The target was a bacterial thioesterase: MSSPQLPLASGLEATFEKVVPFEWTIAHYNPSLPAILSTPSMIAMMEIAAARAVECALPEGMMTLGTRIEIDHLKSCPQGSTVTAWARLDKIDGRFLYFEVEARHGNVVLGRGRVGRAIVDTKRFIKASGA

The starting design was a 76-residue minibinder: QDVLLDIDYLRMVIKLRDRERGISYEVTFDLERDKETKKVTVRDYPSGFDPDNPEAQAQFEGLKEMVKKEFLEFVQ

Predicted starting complex, target first:
Amino acid sequence: MSSPQLPLASGLEATFEKVVPFEWTIAHYNPSLPAILSTPSMIAMMEIAAARAVECALPEGMMTLGTRIEIDHLKSCPQGSTVTAWARLDKIDGRFLYFEVEARHGNVVLGRGRVGRAIVDTKRFIKASGA
Amino acid sequence: QDVLLDIDYLRMVIKLRDRERGISYEVTFDLERDKETKKVTVRDYPSGFDPDNPEAQAQFEGLKEMVKKEFLEFVQ
Repeated sequence: MSSPQLPLASGLEATFEKVVPFEWTIAHYNPSLPAILSTPSMIAMMEIAAARAVECALPEGMMTLGTRIEIDHLKSCPQGSTVTAWARLDKIDGRFLYFEVEARHGNVVLGRGRVGRAIVDTKRFIKASGA
Repeated sequence: QDVLLDIDYLRMVIKLRDRERGISYEVTFDLERDKETKKVTVRDYPSGFDPDNPEAQAQFEGLKEMVKKEFLEFVQ
């Protein structure tokens, strides 16, 4: 059984940072709206951070998919802002992983909450191998 | 050997509160892949969503794109 590079354990964390492009703003979907970071783009950044947090702790051929998102979006930030998403693994329940997440622009918290992701196998036919 | 997904159904529950804009809703996405045709179906079931709020509508369009993209990248 191959071991991952790190143990899968609570406390694993990562960040993902990006300068907000136009297509990540609500104006992308409706030009009558201001060019501010959309909630789904903030969530996508948080999901990327969460996936990164556990990437080296998963066996080869395993990845995660989002299953649950509970997010408060607290503050706007405009196109061109540098946003950092952070995620920390807080709970492991079998193949389900639960993270605390936060997005910031400088010292301003833009949003925070929790996300759940499930470990999945994308590279094996598990039923055939199990027989 | 191509590995097919063991997951033919994925349910994602998303609960959002945009405190600054006063937008709050929950949506369940059901993503299904037909084993025979390999076609992917995405269904959404919003609750508390205000379809007359243009900002809420724009956010919801982005949410649908995000969820669909993640699943399609996984099943390819």

The site combined an exposed strand of the target, roughly Gly66 to His73, with a neighbouring surface formed by Ile26, Tyr29, Thr39, Pro40, Ile43 and Ala44. The binder paired its first strand with the target's strand and laid its helix across that surface, reaching as far as the target's Leu65 and Val120. Nothing here was measured: the structures and every effect on binding came from computational prediction. Each mutant was built on the best design so far, the baseline, and compared with it.

The first mutant, Lys15→Glu in the binder's strand, ranked level with the baseline and was not kept. It put a negative charge beside the target's Glu70, but the backbone hydrogen bonds to the target's Ile69 and Ile71 survived. The strand pairing seemed to matter more here than the charge.

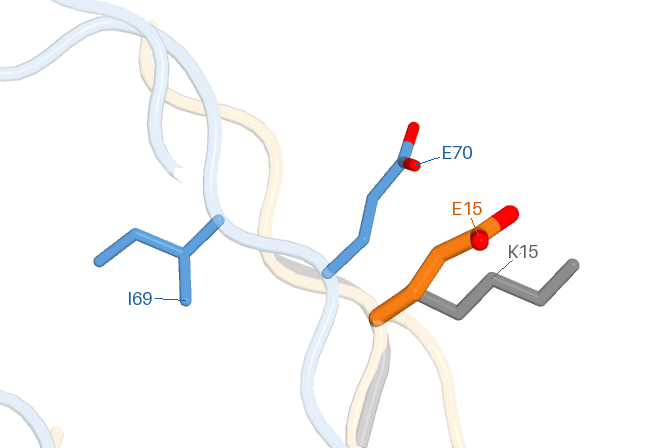
Lys15→Glu beside the target's Ile69 and Glu70, with the old side chain in gray, the new one in orange and target residues in blue. Dashes in these pictures mark polar contacts in a single prediction; a bond that most other predictions lack is treated as absent in the text.

Phe74→Tyr, near the end of the helix, ranked higher and became the baseline. Phenylalanine had rested against the target's Met63, Leu65, Val120 and Thr122, and tyrosine kept Leu65 and Val120. Elsewhere, the binder's Met12 reached the target's Ile69. A ring with a polar tip might suit the edge of a hydrophobic patch, but these contacts did not clearly explain the gain.

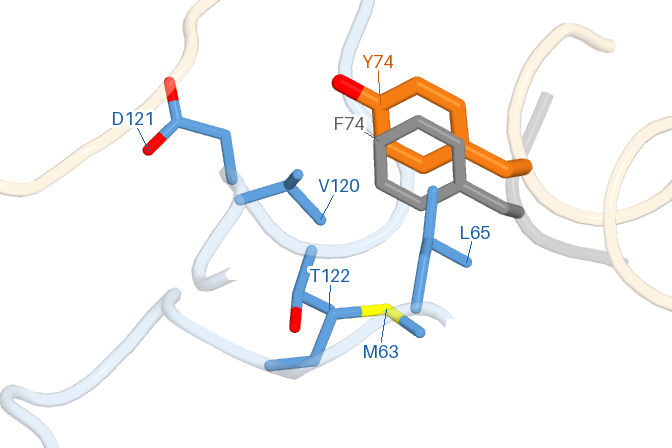
Phe74→Tyr among the target's Met63, Leu65, Val120, Asp121 and Thr122.

Pro54→Met together with Gln76→Ile was predicted to be damaging, and the pair was dropped. Methionine, like proline, only grazed the target around Asn30 and Leu33, while isoleucine lost a faint contact with the target's Phe125. The binder's Met12 also slipped off Ile69. Neither hydrophobic side chain found a real partner, though the blame could not be assigned to either.

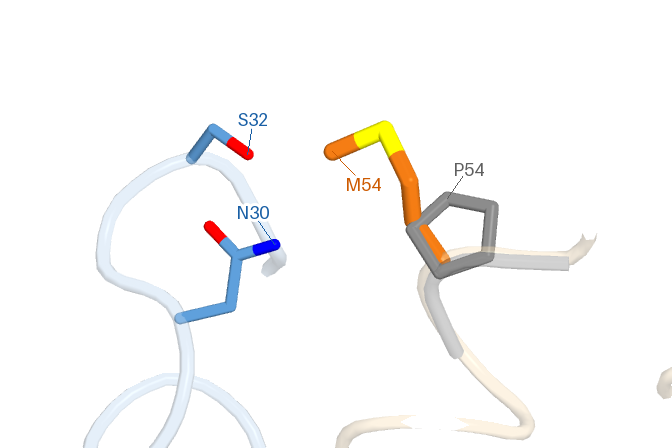
Pro54→Met near the target's Asn30 and Ser32.

The helix changes Gln59→Glu and Glu61→Arg ranked higher together, and both joined Tyr74 in the baseline. Glu59 kept the glutamine's hydrogen bonds to the side chain and backbone of the target's Thr39, kept its packing on Ile26 and Pro40, and also touched Ser38. Arg61 still lay against the target's Tyr29 but added a hydrogen bond to its backbone. In the binder's loop, Glu20 gained a salt bridge to the target's Lys75 and Arg21 a hydrogen bond to Thr39, while Arg19 lost its bonds to Asp72 and His73. Carboxylates are good hydrogen-bond acceptors and arginine is a far-reaching donor, so either change could have helped.

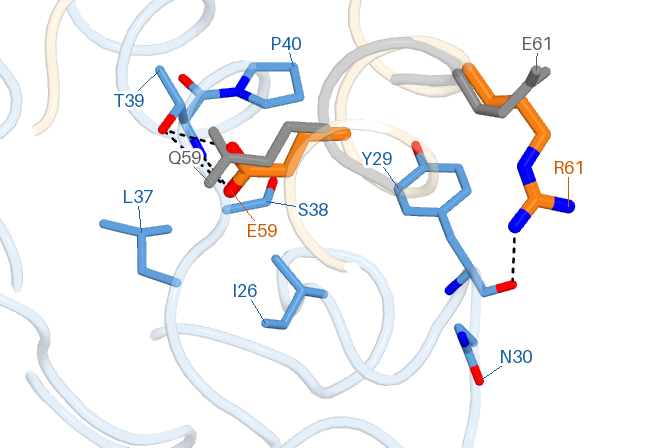
Gln59→Glu and Glu61→Arg with the target's Ile26, Tyr29, Ser38, Thr39 and Pro40.

With Ile14→Tyr and Val75→Tyr, the design ranked far lower, and both were discarded. Ile14 had packed against the target's Ile69. Tyrosine reached Ile43 as well, but the binder's Met12 lost its own contact with Ile69. Position 75 merely exchanged a glancing contact with the target's Phe125 for one with Arg124. Crowding at position 14 was a plausible cause, although this mutant could not separate the two changes.

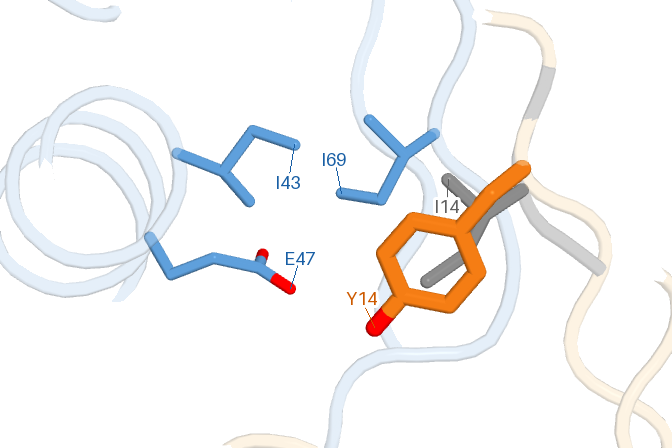
Ile14→Tyr among the target's Ile43, Glu47 and Ile69.

Met66→Leu in the helix was predicted to be tolerated, with no gain, so methionine stayed. Both side chains covered the target's Ile43 and Ala44, suggesting that this nonpolar patch accepted either medium-sized hydrophobic residue.

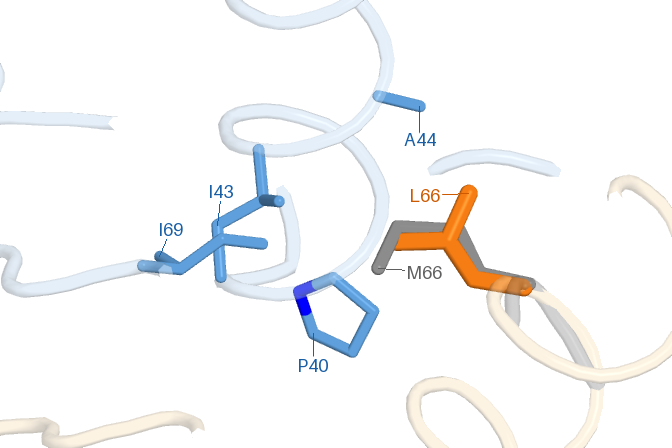
Met66→Leu with the target's Pro40, Ile43, Ala44 and Ile69.

Asp2→Thr with Arg33→Tyr left the ranking about where it was. Aspartate had lain against the target's Arg95, whereas threonine only brushed Met1, and the binder's N-terminal loop picked up other contacts, including a backbone hydrogen bond from Leu5 to the target's Asp121. Position 33 had no lasting contact with the target before or after. The loop seemed able to settle in more than one way, and the baseline stood.

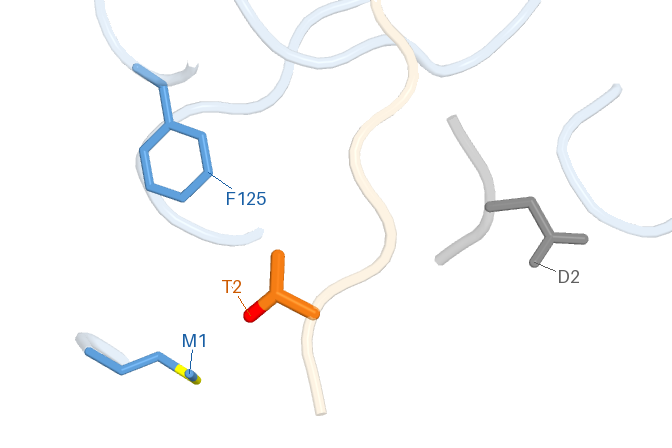
Asp2→Thr near the target's Met1 and Phe125, with the old binder laid onto the new pose.

Val13→Thr also made little difference and was not adopted. This strand residue held the target's Thr67 and Ile69 through backbone hydrogen bonds, and threonine preserved them. Both side chains are β-branched and suit a strand, which probably made them interchangeable.

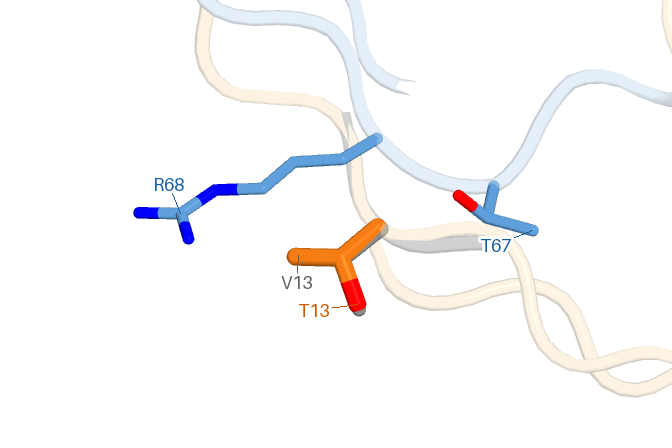
Val13→Thr beside the target's Thr67 and Arg68.

Ile14→Trp, made alone, was predicted to be severely damaging and was rejected. Like tyrosine before it, tryptophan extended from the target's Ile69 to Ile43, and again the binder's Met12 lost Ile69. This time the binder's Leu16 also came away from the target's Thr39 and Ile71. The likely explanation was that a large ring at position 14 displaced its neighbours, where the compact isoleucine had let them all pack together.

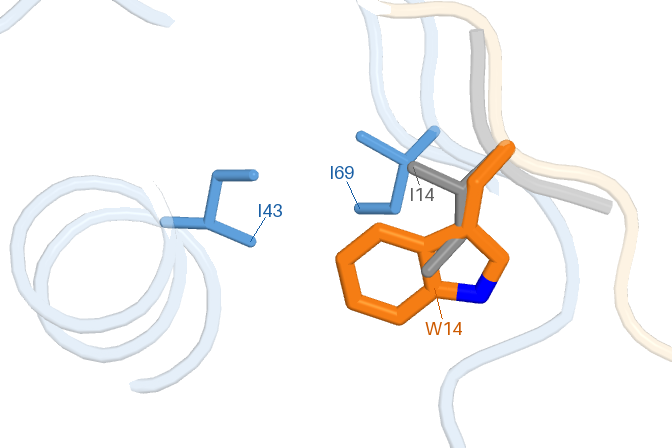
Ile14→Trp against the target's Ile43 and Ile69.

The mutant carrying Leu4→Thr and Ile7→Gly ranked alongside the baseline and did not replace it. Leu4 had packed on the target's Arg95 and made a backbone hydrogen bond to Ile119, but threonine kept only faint contacts. Glycine gave up the isoleucine's marginal touch on the target's Arg124. The binder's Val3 and Leu5 took up packing on the target's Phe96 and Arg95, which may have compensated.

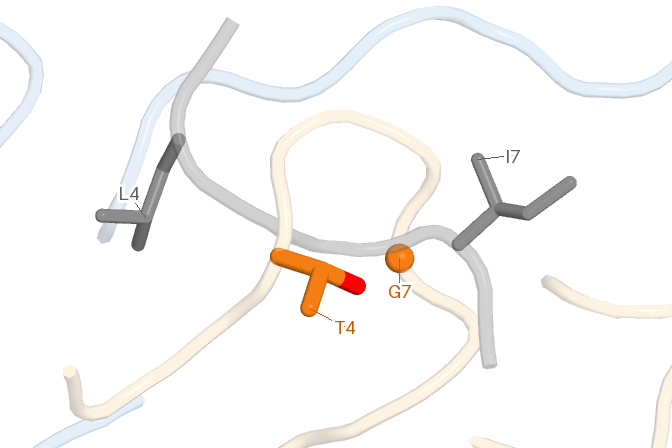
Leu4→Thr and Ile7→Gly, with the old binder laid onto the new pose and no target residue near enough to draw.

Met12→Thr combined with Lys15→Trp was predicted to be neutral, and neither was carried forward. Threonine lost the methionine's reach to the target's Ile69, but stayed on Thr67 and hydrogen-bonded to the backbone of Gly66. Tryptophan gave up the salt bridge that Lys15 made with the target's Glu70 in this baseline, lay across Arg68 and Glu70, and preserved the strand pairing. Position 15 apparently had room for a large ring. The result also suggested that losing the contact between Met12 and Ile69 could not by itself explain the earlier declines.

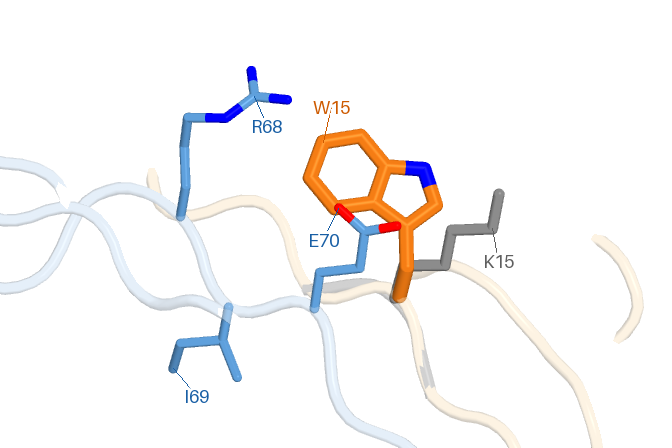
Lys15→Trp over the target's Arg68, Ile69 and Glu70.

Pairing Asp2→Tyr with Arg33→Tyr moved the ranking neither up nor down appreciably, so the baseline remained. Tyr2 left the target's Arg95 and packed against Met1, Pro59, Met62 and Phe125, while Tyr33 again stayed clear of the target. Extra packing by this seemingly mobile end of the binder brought no predicted benefit.

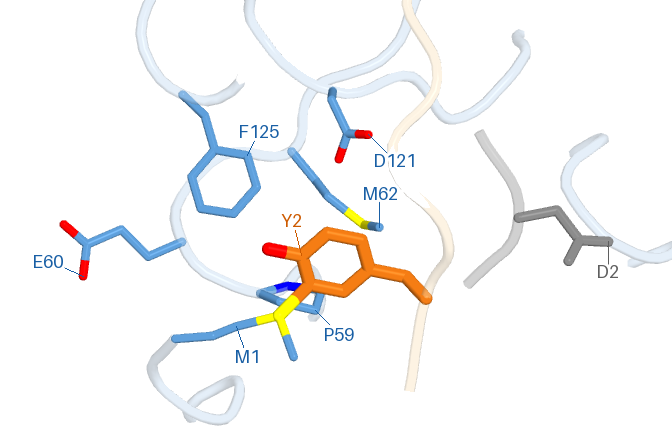
Asp2→Tyr among the target's Met1, Pro59, Met62 and Phe125, with the old binder laid onto the new pose.

Lys15→Ala with Arg21→Val ranked far below the baseline and was set aside. Alanine kept the backbone pairing but lost the salt bridge to the target's Glu70, and valine lost the arginine's hydrogen bond to the target's Thr39. The binder's Glu55 also left Ile26, and its Glu20 no longer formed a salt bridge with Lys75. Since position 15 had accepted glutamate and tryptophan, suspicion fell on the loss of Arg21, but neither change was tested alone.

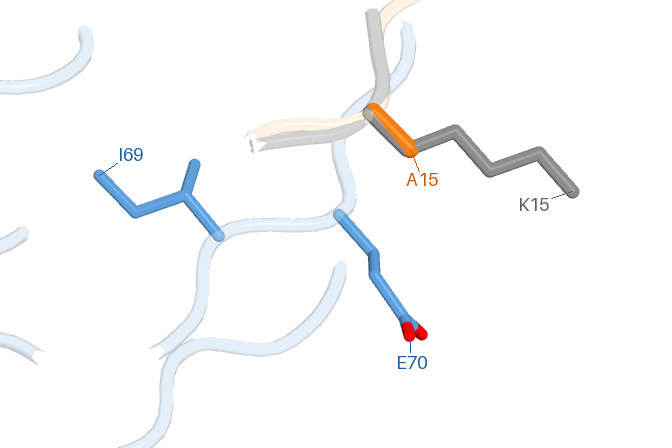
Lys15→Ala beside the target's Ile69 and Glu70.

For Glu20→Asp in the binder's loop, the prediction was essentially unchanged, and glutamate was retained. The shorter side chain no longer reached the target's Lys75 and only skimmed Leu74. That salt bridge therefore seemed to contribute little, as is common for charge pairs near solvent.

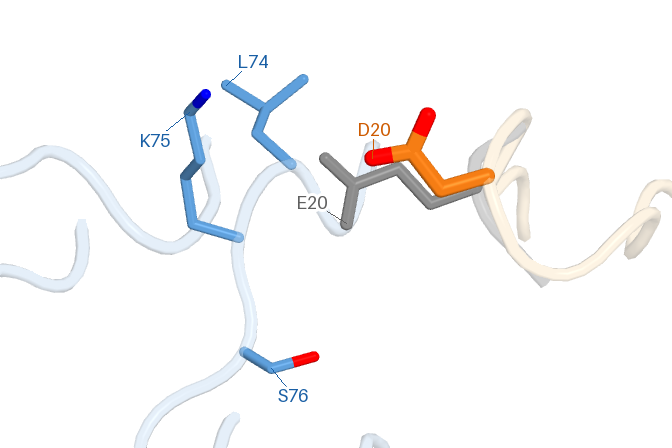
Leu74, Lys75 and Ser76 of the target beside Glu20→Asp.

Leu63→Arg in the helix was predicted to be highly damaging and was abandoned. Leucine had sat against the target's Pro40, and with arginine the binder could no longer be placed reliably, so there were no new contacts to interpret. A long, charged side chain was probably a poor fit for this nonpolar spot.

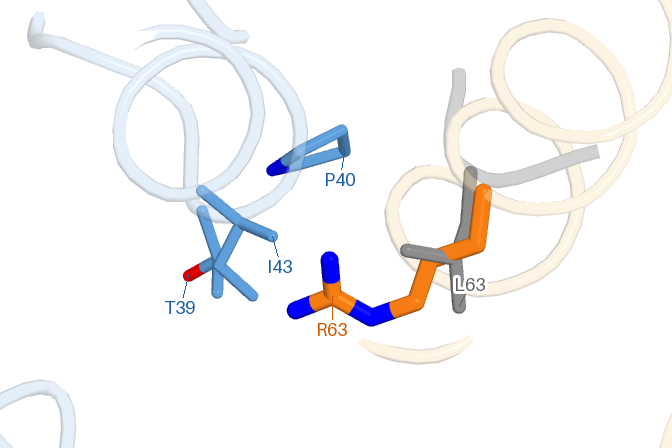
Leu63→Arg near the target's Thr39, Pro40 and Ile43.

Gln1→Val with Arg61→Met was predicted to be tolerated, without improving on the baseline, and was not kept. Valine lost the glutamine's slight contacts with the target's Leu8 and Ile119. Methionine still packed on the target's Tyr29 but lost the hydrogen bond to its backbone, while the binder's Glu65 formed a hydrogen bond with that tyrosine. The arginine's bond thus appeared replaceable.

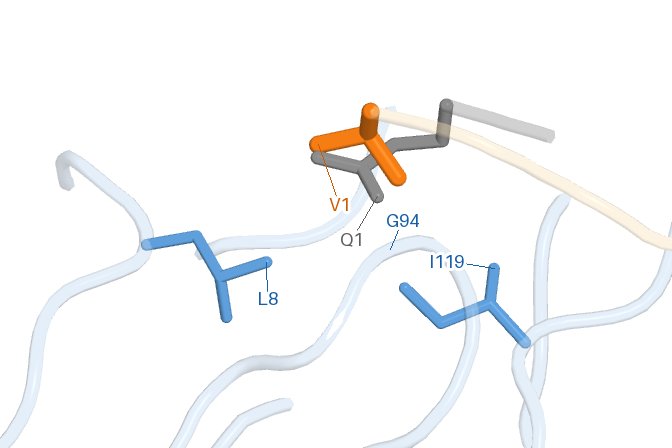
Gln1→Val near the target's Leu8, Gly94 and Ile119.

The best design overall carried Gln59→Glu, Glu61→Arg and Phe74→Tyr: QDVLLDIDYLRMVIKLRDRERGISYEVTFDLERDKETKKVTVRDYPSGFDPDNPEAQAEFRGLKEMVKKEFLEYVQ

It ranked higher than the start, and its interface was predicted with confidence. In this complex, Tyr74 packed on the target's Met63, Leu65, Val120 and Phe125 and hydrogen-bonded to the backbone of Asp121, a bond beyond phenylalanine's means and a possible reason for its advantage.

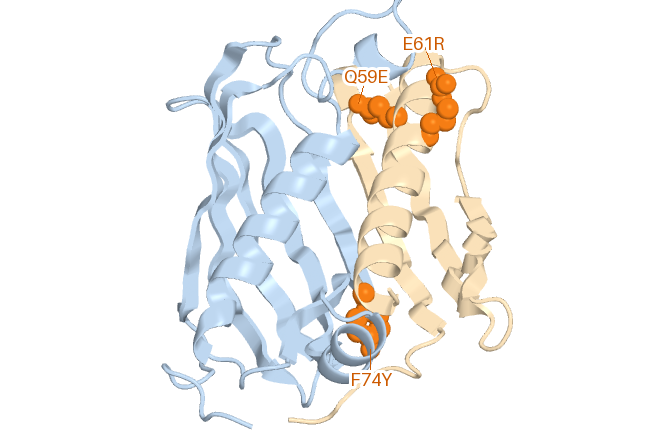
The final complex, with the target in pale blue, the binder in pale orange and the side chains that differ from the start as orange spheres.

Taken together, the predictions favored a binder whose strand paired, through the backbone of positions 13, 15 and 17, with the target from Thr67 to His73. Side chains at 13 and 15 had some freedom, but position 14, against the target's Ile69, called for a compact hydrophobic residue such as isoleucine. On the helix, they favored leucine at 63 against the target's Pro40, methionine or leucine at 66 over Ile43 and Ala44, and tyrosine at 74 by Leu65 and Val120. The preferred polar arrangement had Glu59 and probably Arg21 bonding to the target's Thr39, with arginine, or perhaps methionine, at 61 along Tyr29. The binder's Glu70 formed a salt bridge with the target's Arg117, though it was never varied. Reworking the N-terminal loop offered no predicted gain, and the things to avoid were a bulky ring at 14, arginine at 63, and trimming Lys15 and Arg21 together.